Mutating a nanobody against a bacterial anti-sigma B factor antagonist

The starting design is a 122-residue nanobody that sits against helices and an adjoining loop of a bacterial anti-sigma B factor antagonist.

Target: MGTQNRLAITEDLTIYHAMEQKERLVAALEMADGLELDLSQVGEIDTAGLQLLILVKREAARRDKALSIVAHSPAVRQTLDFCNLAAFFGDPVVITAHEQR

Starting nanobody: EVQLVESGGGLVQPGRSLTLSCAASGFTASSYLKGWYRQAPGKQRELVAAITGGITIYADSVKGRFTISRDNAKNSIYLQMNSLRPEDTALYYCALLITREGGGGFLGKLYWGQGTQVTVSS

This is the structural model for those sequences.
Amino acid sequence: MGTQNRLAITEDLTIYHAMEQKERLVAALEMADGLELDLSQVGEIDTAGLQLLILVKREAARRDKALSIVAHSPAVRQTLDFCNLAAFFGDPVVITAHEQR
Amino acid sequence: EVQLVESGGGLVQPGRSLTLSCAASGFTASSYLKGWYRQAPGKQRELVAAITGGITIYADSVKGRFTISRDNAKNSIYLQMNSLRPEDTALYYCALLITREGGGGFLGKLYWGQGTQVTVSS
Repeated sequence: MGTQNRLAITEDLTIYHAMEQKERLVAALEMADGLELDLSQVGEIDTAGLQLLILVKREAARRDKALSIVAHSPAVRQTLDFCNLAAFFGDPVVITAHEQR
Repeated sequence: EVQLVESGGGLVQPGRSLTLSCAASGFTASSYLKGWYRQAPGKQRELVAAITGGITIYADSVKGRFTISRDNAKNSIYLQMNSLRPEDTALYYCALLITREGGGGFLGKLYWGQGTQVTVSS
């Protein structure tokens, strides 16, 4: 299927919301061939939130589904930049030659 | 005041190993990321490895050769560098990003150590 599910997260990506957010993200991933996340309204992200994003990306890959972050808050951008994860979550300015070879 | 103190750098021959250490102190943030960066002469500073919870992240150029680990009791992180190459020559920095406030931490503040030199040369 060529469908994408777009999901906006409006709550902080923190340990206080992690279980509920995990359930929501996995459910959204199951409903389509891919998942596009809008994180532009996320005010804070902590290490639990970052771990959740990484684990859901890995789960998508295991299911042969796409997952990308299509919009970032400043907090999310800074955290991903610290870990050099922009390409991992589908930064639109980066397409690696490895994937095409 | 946040302090990051690196140690363990030195001059080694290609193929040898070094272990870098970073002791962190002076903060009370409830959530933070720690990592190792490096900067070679004339190059931009680049991520080598980061650790968050039980997840480790590595630059492609060091995967399989370098291992990041931590000791929370000592508030320290380590970088085990095996099979060193001349291309690994750089000033290695410990970095800390505070990602969630809780007490005395400052959200979004990025801290750097002074760096420890690693030189790989025959």

Every structure and effect on binding here is computed by a model, not measured. Numbering is sequential along each chain, with no antibody scheme, and residues are the nanobody's unless marked as the target's.

Leu33, Tyr37, Ala95, Leu97 and Leu110 surround target Phe82, while Ile55 and Ile57 in CDR2 cover neighboring nonpolar surface. Ser31 in CDR1 and Arg100 in CDR3 add polar contacts. Each mutant is built on and compared with the reference, the best design so far.

What do S31R, L33Q, G53K and T99Y do together? Ser31 hydrogen-bonds to target Thr47, and Leu33 rests against target Thr47, Leu50, Phe82 and Cys83. Gly53 grazes target Gln51, and Thr99 skims the surface around target Asp46.

Prediction: The mutant is far less likely to bind, and the model cannot place it reliably. A polar glutamine may suit Leu33's oily surroundings poorly, though any of the mutations could contribute.

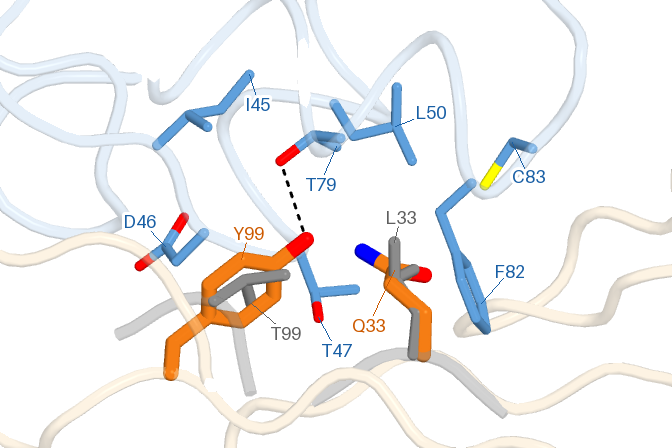
L33Q and T99Y, with old side chains gray and new ones orange, beside target Asp46, Thr47, Leu50 and Phe82 in blue. Dashes in these pictures mark polar contacts in a single prediction; the text goes by what most predictions agree on, which may be fewer bonds.

How does the pair A50P and L110F fare? Ala50 in CDR2 brushes target Cys83, and Leu110 in CDR3 leans on target Phe82.

Prediction: It strongly destabilizes the modelled complex, leaving no dependable pose. Proline may distort the backbone, or the added ring may crowd target Phe82.

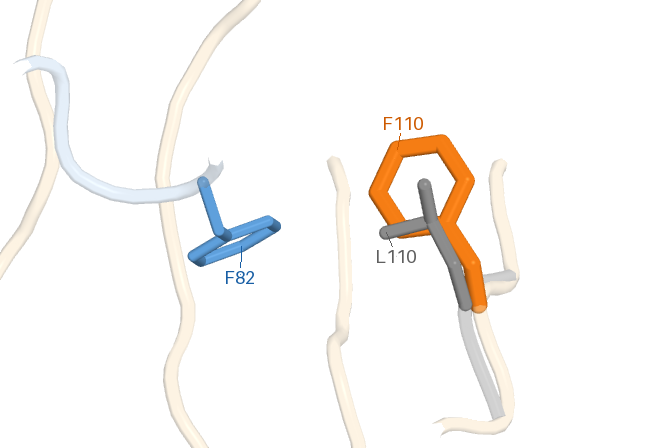
L110F beside target Phe82.

What follows from L33F with I57T? Leu33 borders target Leu50 and Phe82, while Ile57 lies against target Cys83 and Leu85.

Prediction: By the model, binding is much less likely and the orientation uncertain. Phenylalanine could be too bulky here, and threonine offers less nonpolar surface than isoleucine.

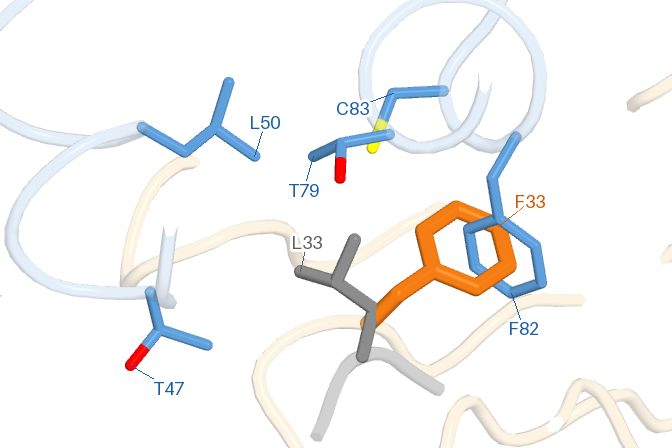
L33F laid onto the reference pose, near target Thr47, Leu50, Phe82 and Cys83.

What if the mutations are I57M and T99I? Ile57 meets target Cys83 and Leu85, and Thr99 lightly contacts target Ile45, Asp46, Thr47 and Thr79.

Prediction: A large destabilization is expected, with no trustworthy contacts to inspect. Methionine is still nonpolar, so if position 57 is responsible, shape probably matters there too.

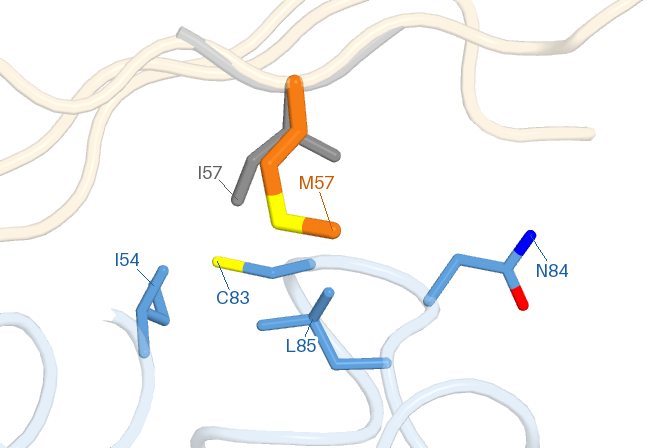
I57M overlaid on the reference pose, with target Ile54, Cys83 and Leu85.

How do R100W and G108R affect the complex? Arg100 forms a salt bridge with target Asp46 and a hydrogen bond with target Tyr16. The Gly108 backbone hydrogen-bonds to target Gln78.

Prediction: They are predicted to destabilize it severely, and no clear pose emerges. Tryptophan cannot form the salt bridge, and arginine at 108 may disfavor a backbone shape that glycine allows.

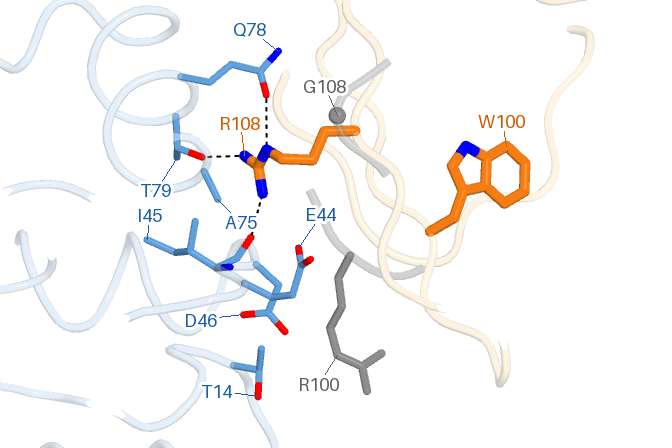
G108R and R100W with target Glu44, Asp46 and Gln78.

What happens with S31N and G35E? Ser31 hydrogen-bonds to target Thr47, and Gly35 just reaches target Phe82.

Prediction: The model finds this mutant far less likely to bind and leaves its placement unresolved. One plausible cause is that Glu35 brings bulk and charge into the space around the target's ring.

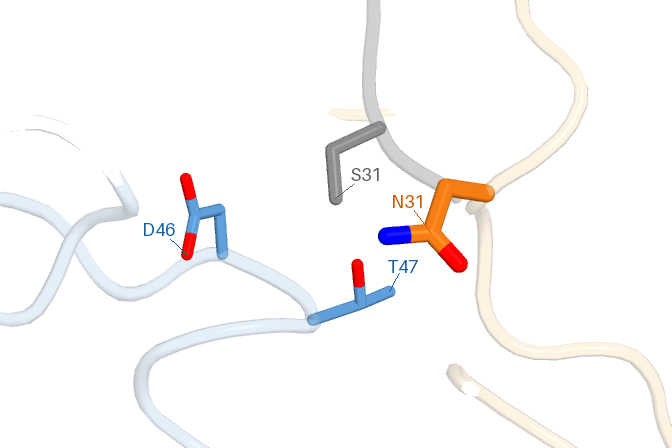
S31N laid onto the reference pose, beside target Asp46 and Thr47.

What about G53N with R100F? Gly53 lies at the edge of target Gln51, and Arg100 engages target Tyr16 and Asp46.

Prediction: The computed complex is greatly destabilized, with no settled arrangement. Losing glycine's flexibility or putting a ring beside acidic target residues could each be costly.

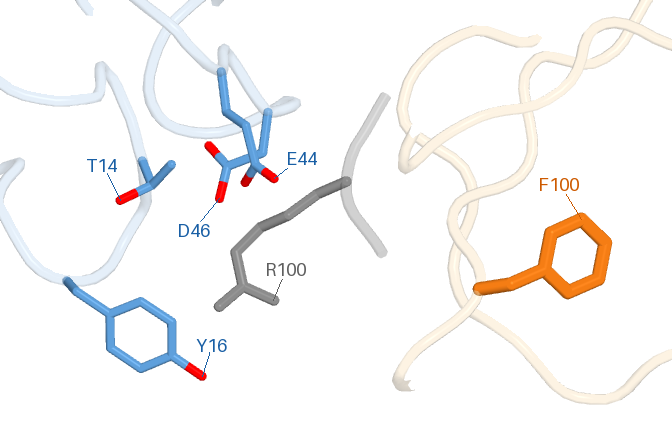
R100F overlaid on the reference pose, near target Tyr16, Glu44 and Asp46.

How do S31G and L97I compare with the reference? Ser31 bonds to target Thr47, while Leu97 presses against target Gln78 and Phe82.

Prediction: Binding becomes much less likely in the model, which offers no reliable pose. Glycine lacks serine's hydroxyl, and isoleucine branches nearer the backbone than leucine, which may spoil the fit.

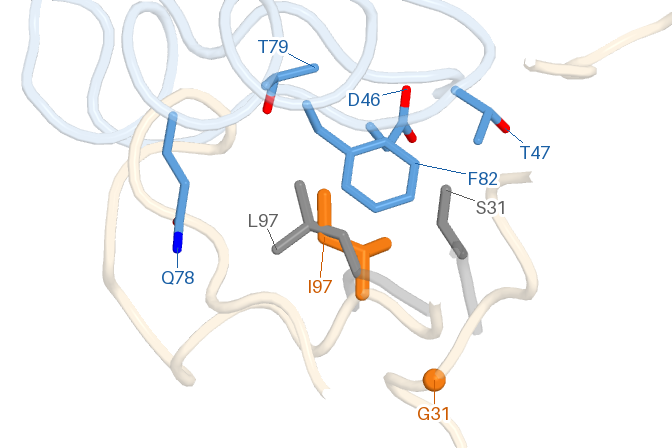
L97I and S31G laid onto the reference pose, with target Thr47, Gln78 and Phe82.

What is the effect of K34M and F106G? Lys34 has only a glancing contact with target Phe82, and Phe106 has no lasting partner on the target.

Prediction: The pair is predicted to stabilize the complex, and this mutant becomes the reference. Met34 stays peripheral, while Gly106 forms a backbone-to-backbone hydrogen bond with target Gly43. Leu107 settles against target Pro74 and Gln78, though Leu33 loses target Cys83. Glycine may let CDR3 lie closer, but its effect cannot be separated from that of K34M.

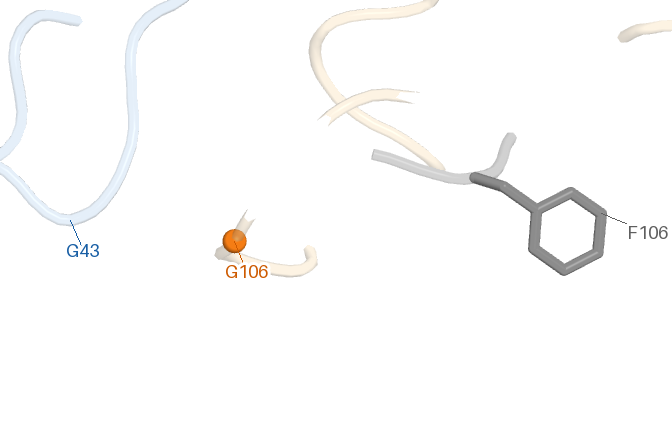
F106G near target Gly43, with the previous nanobody laid onto the new pose.

What do T99I and K109S do to this reference? Thr99 skims target Asp46 and its neighbors, and Lys109 makes no consistent target contact.

Prediction: The mutant is more likely to bind, by the model, and both mutations are carried forward. Ile99 rests against target Asp46, and the backbones of Gly102 and Gly105 hydrogen-bond to target Glu44 and Gly43, respectively. Arg100 gives up its salt bridges to target Glu44 and Asp46, suggesting that a resettled CDR3 can manage without them. T99I fares differently here than alongside I57M, so its company appears to matter.

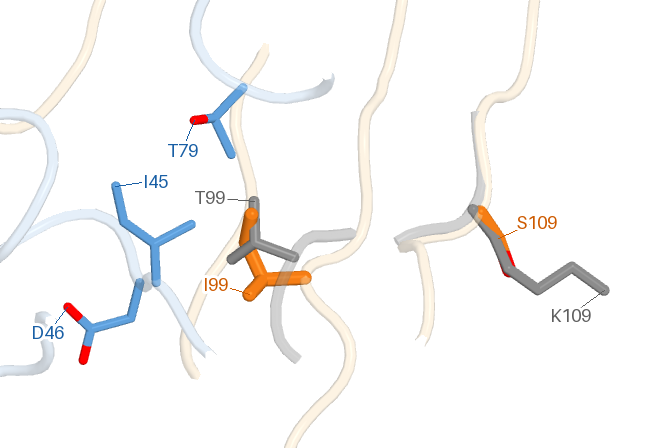
T99I and K109S with target Ile45, Asp46 and Thr79, the previous nanobody overlaid on the new pose.

How does a mutant with T56S, I57V, G102Y and G103M fare? Thr56 grazes target Arg58, and Ile57 covers target Cys83 and Leu85. The Gly102 backbone bonds to target Glu44, which Gly103 brushes.

Prediction: The modelled complex is sharply destabilized. Ser56 changes little, but the shorter Val57 hardly reaches its partners. Tyr102 and Met103 find no stable contact, and Gly105 loses its bond to target Gly43. Both looser CDR2 packing and a less flexible CDR3 may contribute.

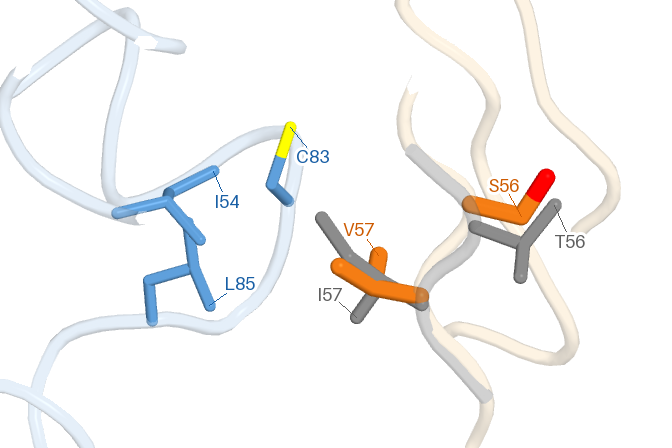
I57V and T56S with target Ile54, Cys83 and Leu85.

What comes of S31D and E101G? Ser31 hydrogen-bonds to the backbone of target Thr47, and Glu101 lightly touches target Glu44.

Prediction: Computed stability is essentially unchanged, so the reference stays. Asp31 packs against target Thr47 and bonds to both its side chain and backbone, but sits near the like charge of target Asp46. Gly101 has no regular contact, and Gly102 and Gly105 lose their backbone bonds to the target. The gains and losses may cancel.

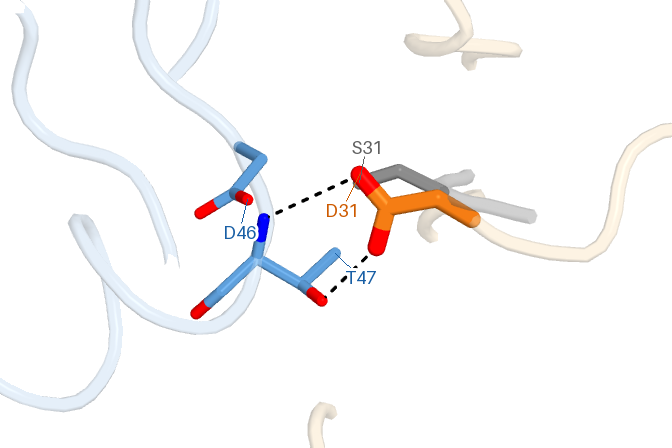
S31D beside target Asp46 and Thr47.

What if S31Y is paired with L97D? Ser31 bonds to target Thr47, and Leu97 lies against target Gln78, Thr79 and Phe82.

Prediction: This mutant is far less likely to bind, and the model cannot settle on a pose. Burying aspartate against an aromatic ring is probably costly, and tyrosine may be too large for position 31.

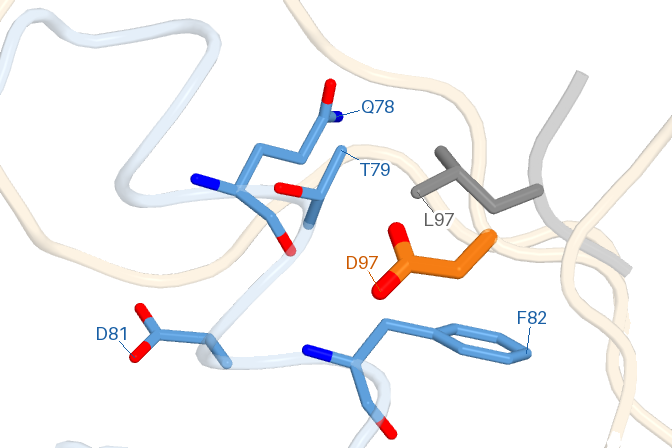
L97D laid onto the reference pose, near target Gln78, Asp81 and Phe82.

How does the complex respond to G35I and I99E? Gly35 is marginally in contact with target Phe82, and Ile99 leans on target Asp46.

Prediction: Strong destabilization is predicted, with the geometry left uncertain. Ile35 may take space that target Phe82 needs, while Glu99 could repel target Asp46.

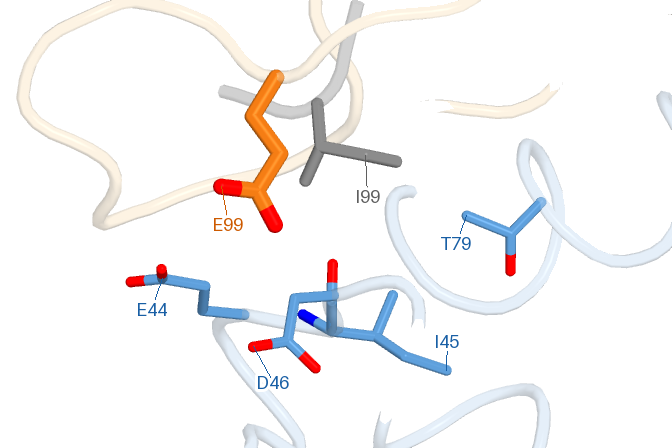
I99E overlaid on the reference pose, with target Glu44, Ile45 and Asp46.

What happens when S31D, I99T, R100S and E101G are combined? Ser31 bonds to target Thr47, Ile99 meets target Asp46, and Arg100 and Glu101 only brush target Glu44.

Prediction: They stabilize the modelled complex, and the mutant becomes the reference. Asp31 hydrogen-bonds to target Thr47 and, despite the like charge, packs against target Asp46, as does Thr99. Ser100 and Gly101 make only light contacts, and Gly105 loses its bond to target Gly43. Since S31D and E101G were neutral as a pair, adding I99T and R100S makes the difference, though the contacts do not show why.

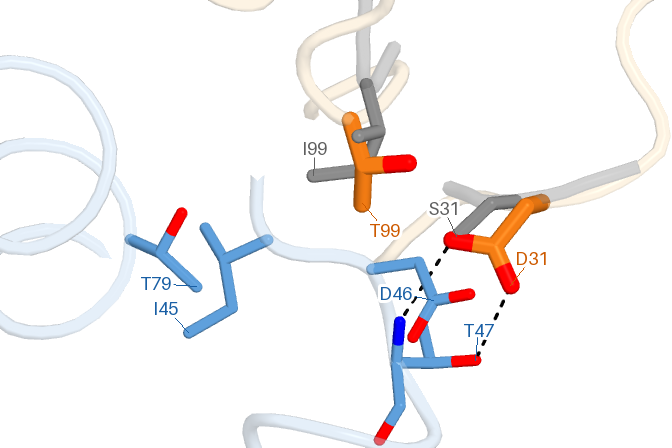
S31D and I99T with target Ile45, Asp46, Thr47 and Thr79.

What do L33M and L97K do? Leu33 contacts target Thr47, Leu50 and Phe82, and Leu97 contacts target Gln78 and Phe82.

Prediction: By the model, the mutant is less likely to bind. Met33 trades target Leu50 for target Thr79 and Cys83. Lys97 keeps its packing and hydrogen-bonds to target Gln78, but Gly108 loses its own bond there, and Ile55 leaves target Leu55. New contacts, including a backbone bond from Gly101 to target Ile45, apparently do not make up for the disturbed fit.

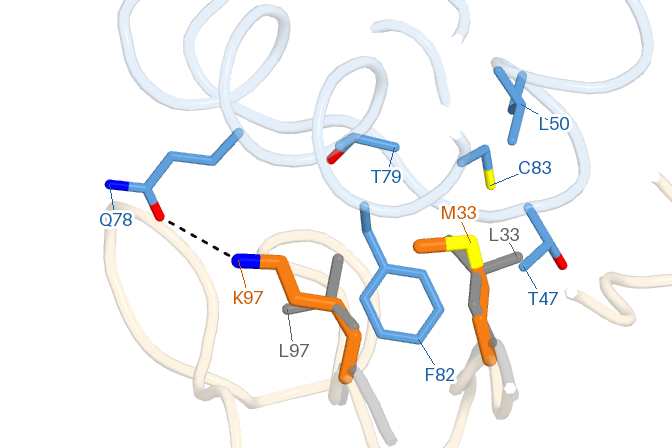
L33M and L97K among target Thr47, Leu50, Gln78 and Phe82.

What results from L33I, L97R, T99I and S100R? Both leucines flank target Phe82, Thr99 rests on target Asp46, and Ser100 skims target Glu44, Ile45 and Ala75.

Prediction: They are expected to destabilize the complex greatly. Ile33 exchanges target Thr47 for target Cys83, Arg97 and Ile99 keep the old partners, and Arg100 only grazes target Glu44. CDR2 gains contacts, while Leu107 loses target Pro74. These modest shifts hardly explain so large an effect, although a charge beside target Phe82 may be part of it.

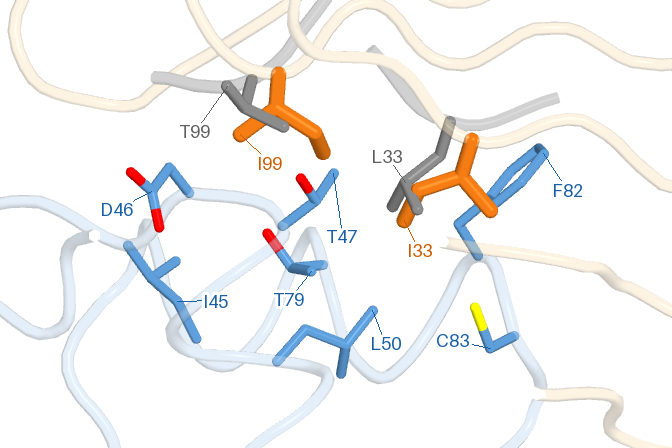
L33I and T99I with target Asp46, Thr47, Leu50, Phe82 and Cys83.

How do Y32H, S100L, G101H and G106Y fare? The existing contacts are all light: Tyr32 with target Thr47, Ser100 and Gly101 around target Glu44, and Gly106 with target Gly43 and Ala75.

Prediction: The model makes binding less likely. His101 packs against target Glu44, but the other new side chains stay peripheral, and Thr99 loses its packing against target Asp46. The added bulk may shift CDR3.

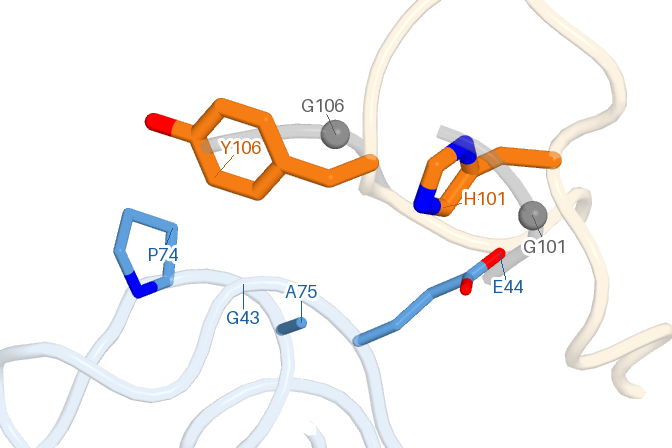
G106Y and G101H near target Gly43, Glu44, Pro74 and Ala75.

The best design overall carries S31D, K34M, R100S, E101G, F106G and K109S, and by the model it is far more likely to bind than the starting nanobody.

Final nanobody: EVQLVESGGGLVQPGRSLTLSCAASGFTASDYLMGWYRQAPGKQRELVAAITGGITIYADSVKGRFTISRDNAKNSIYLQMNSLRPEDTALYYCALLITSGGGGGGLGSLYWGQGTQVTVSS

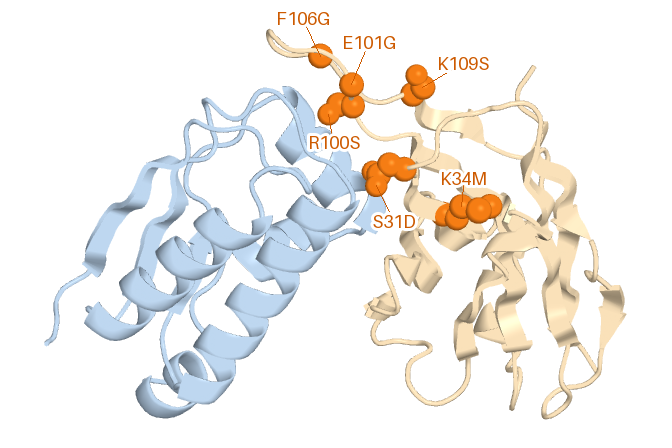
The whole final complex, with the target pale blue, the nanobody pale orange and side chains that differ from the start as orange spheres.

For this target, the predictions favor a snug, uncharged pocket around target Phe82, built from Leu33, Tyr37, Ala95, Leu97 and Leu110, with Tyr37 also hydrogen-bonding to that residue's backbone and Gly35 probably leaving room. Beside it they favor aliphatic side chains: Leu47 on target Cys83 and Asn84, Ile55 on target Ile54 and Leu55, and Ile57 on target Cys83 and Leu85.

At the polar edge, they favor small hydrogen-bonding residues, with aspartate or serine at 31 facing target Thr47 and Thr52 facing target Gln51. Position 99 accepts threonine or isoleucine, depending on its neighbors. Beyond it, a glycine-rich CDR3 offers backbone bonds from Gly102 and Gly108 to target Glu44 and Gln78, while Leu107 covers target Pro74.

The predictions argue against charge or altered shape around target Phe82, against replacing Ile57, and against bulky residues in place of the CDR3 glycines. Because every mutant combines mutations, these preferences for individual positions remain inferences.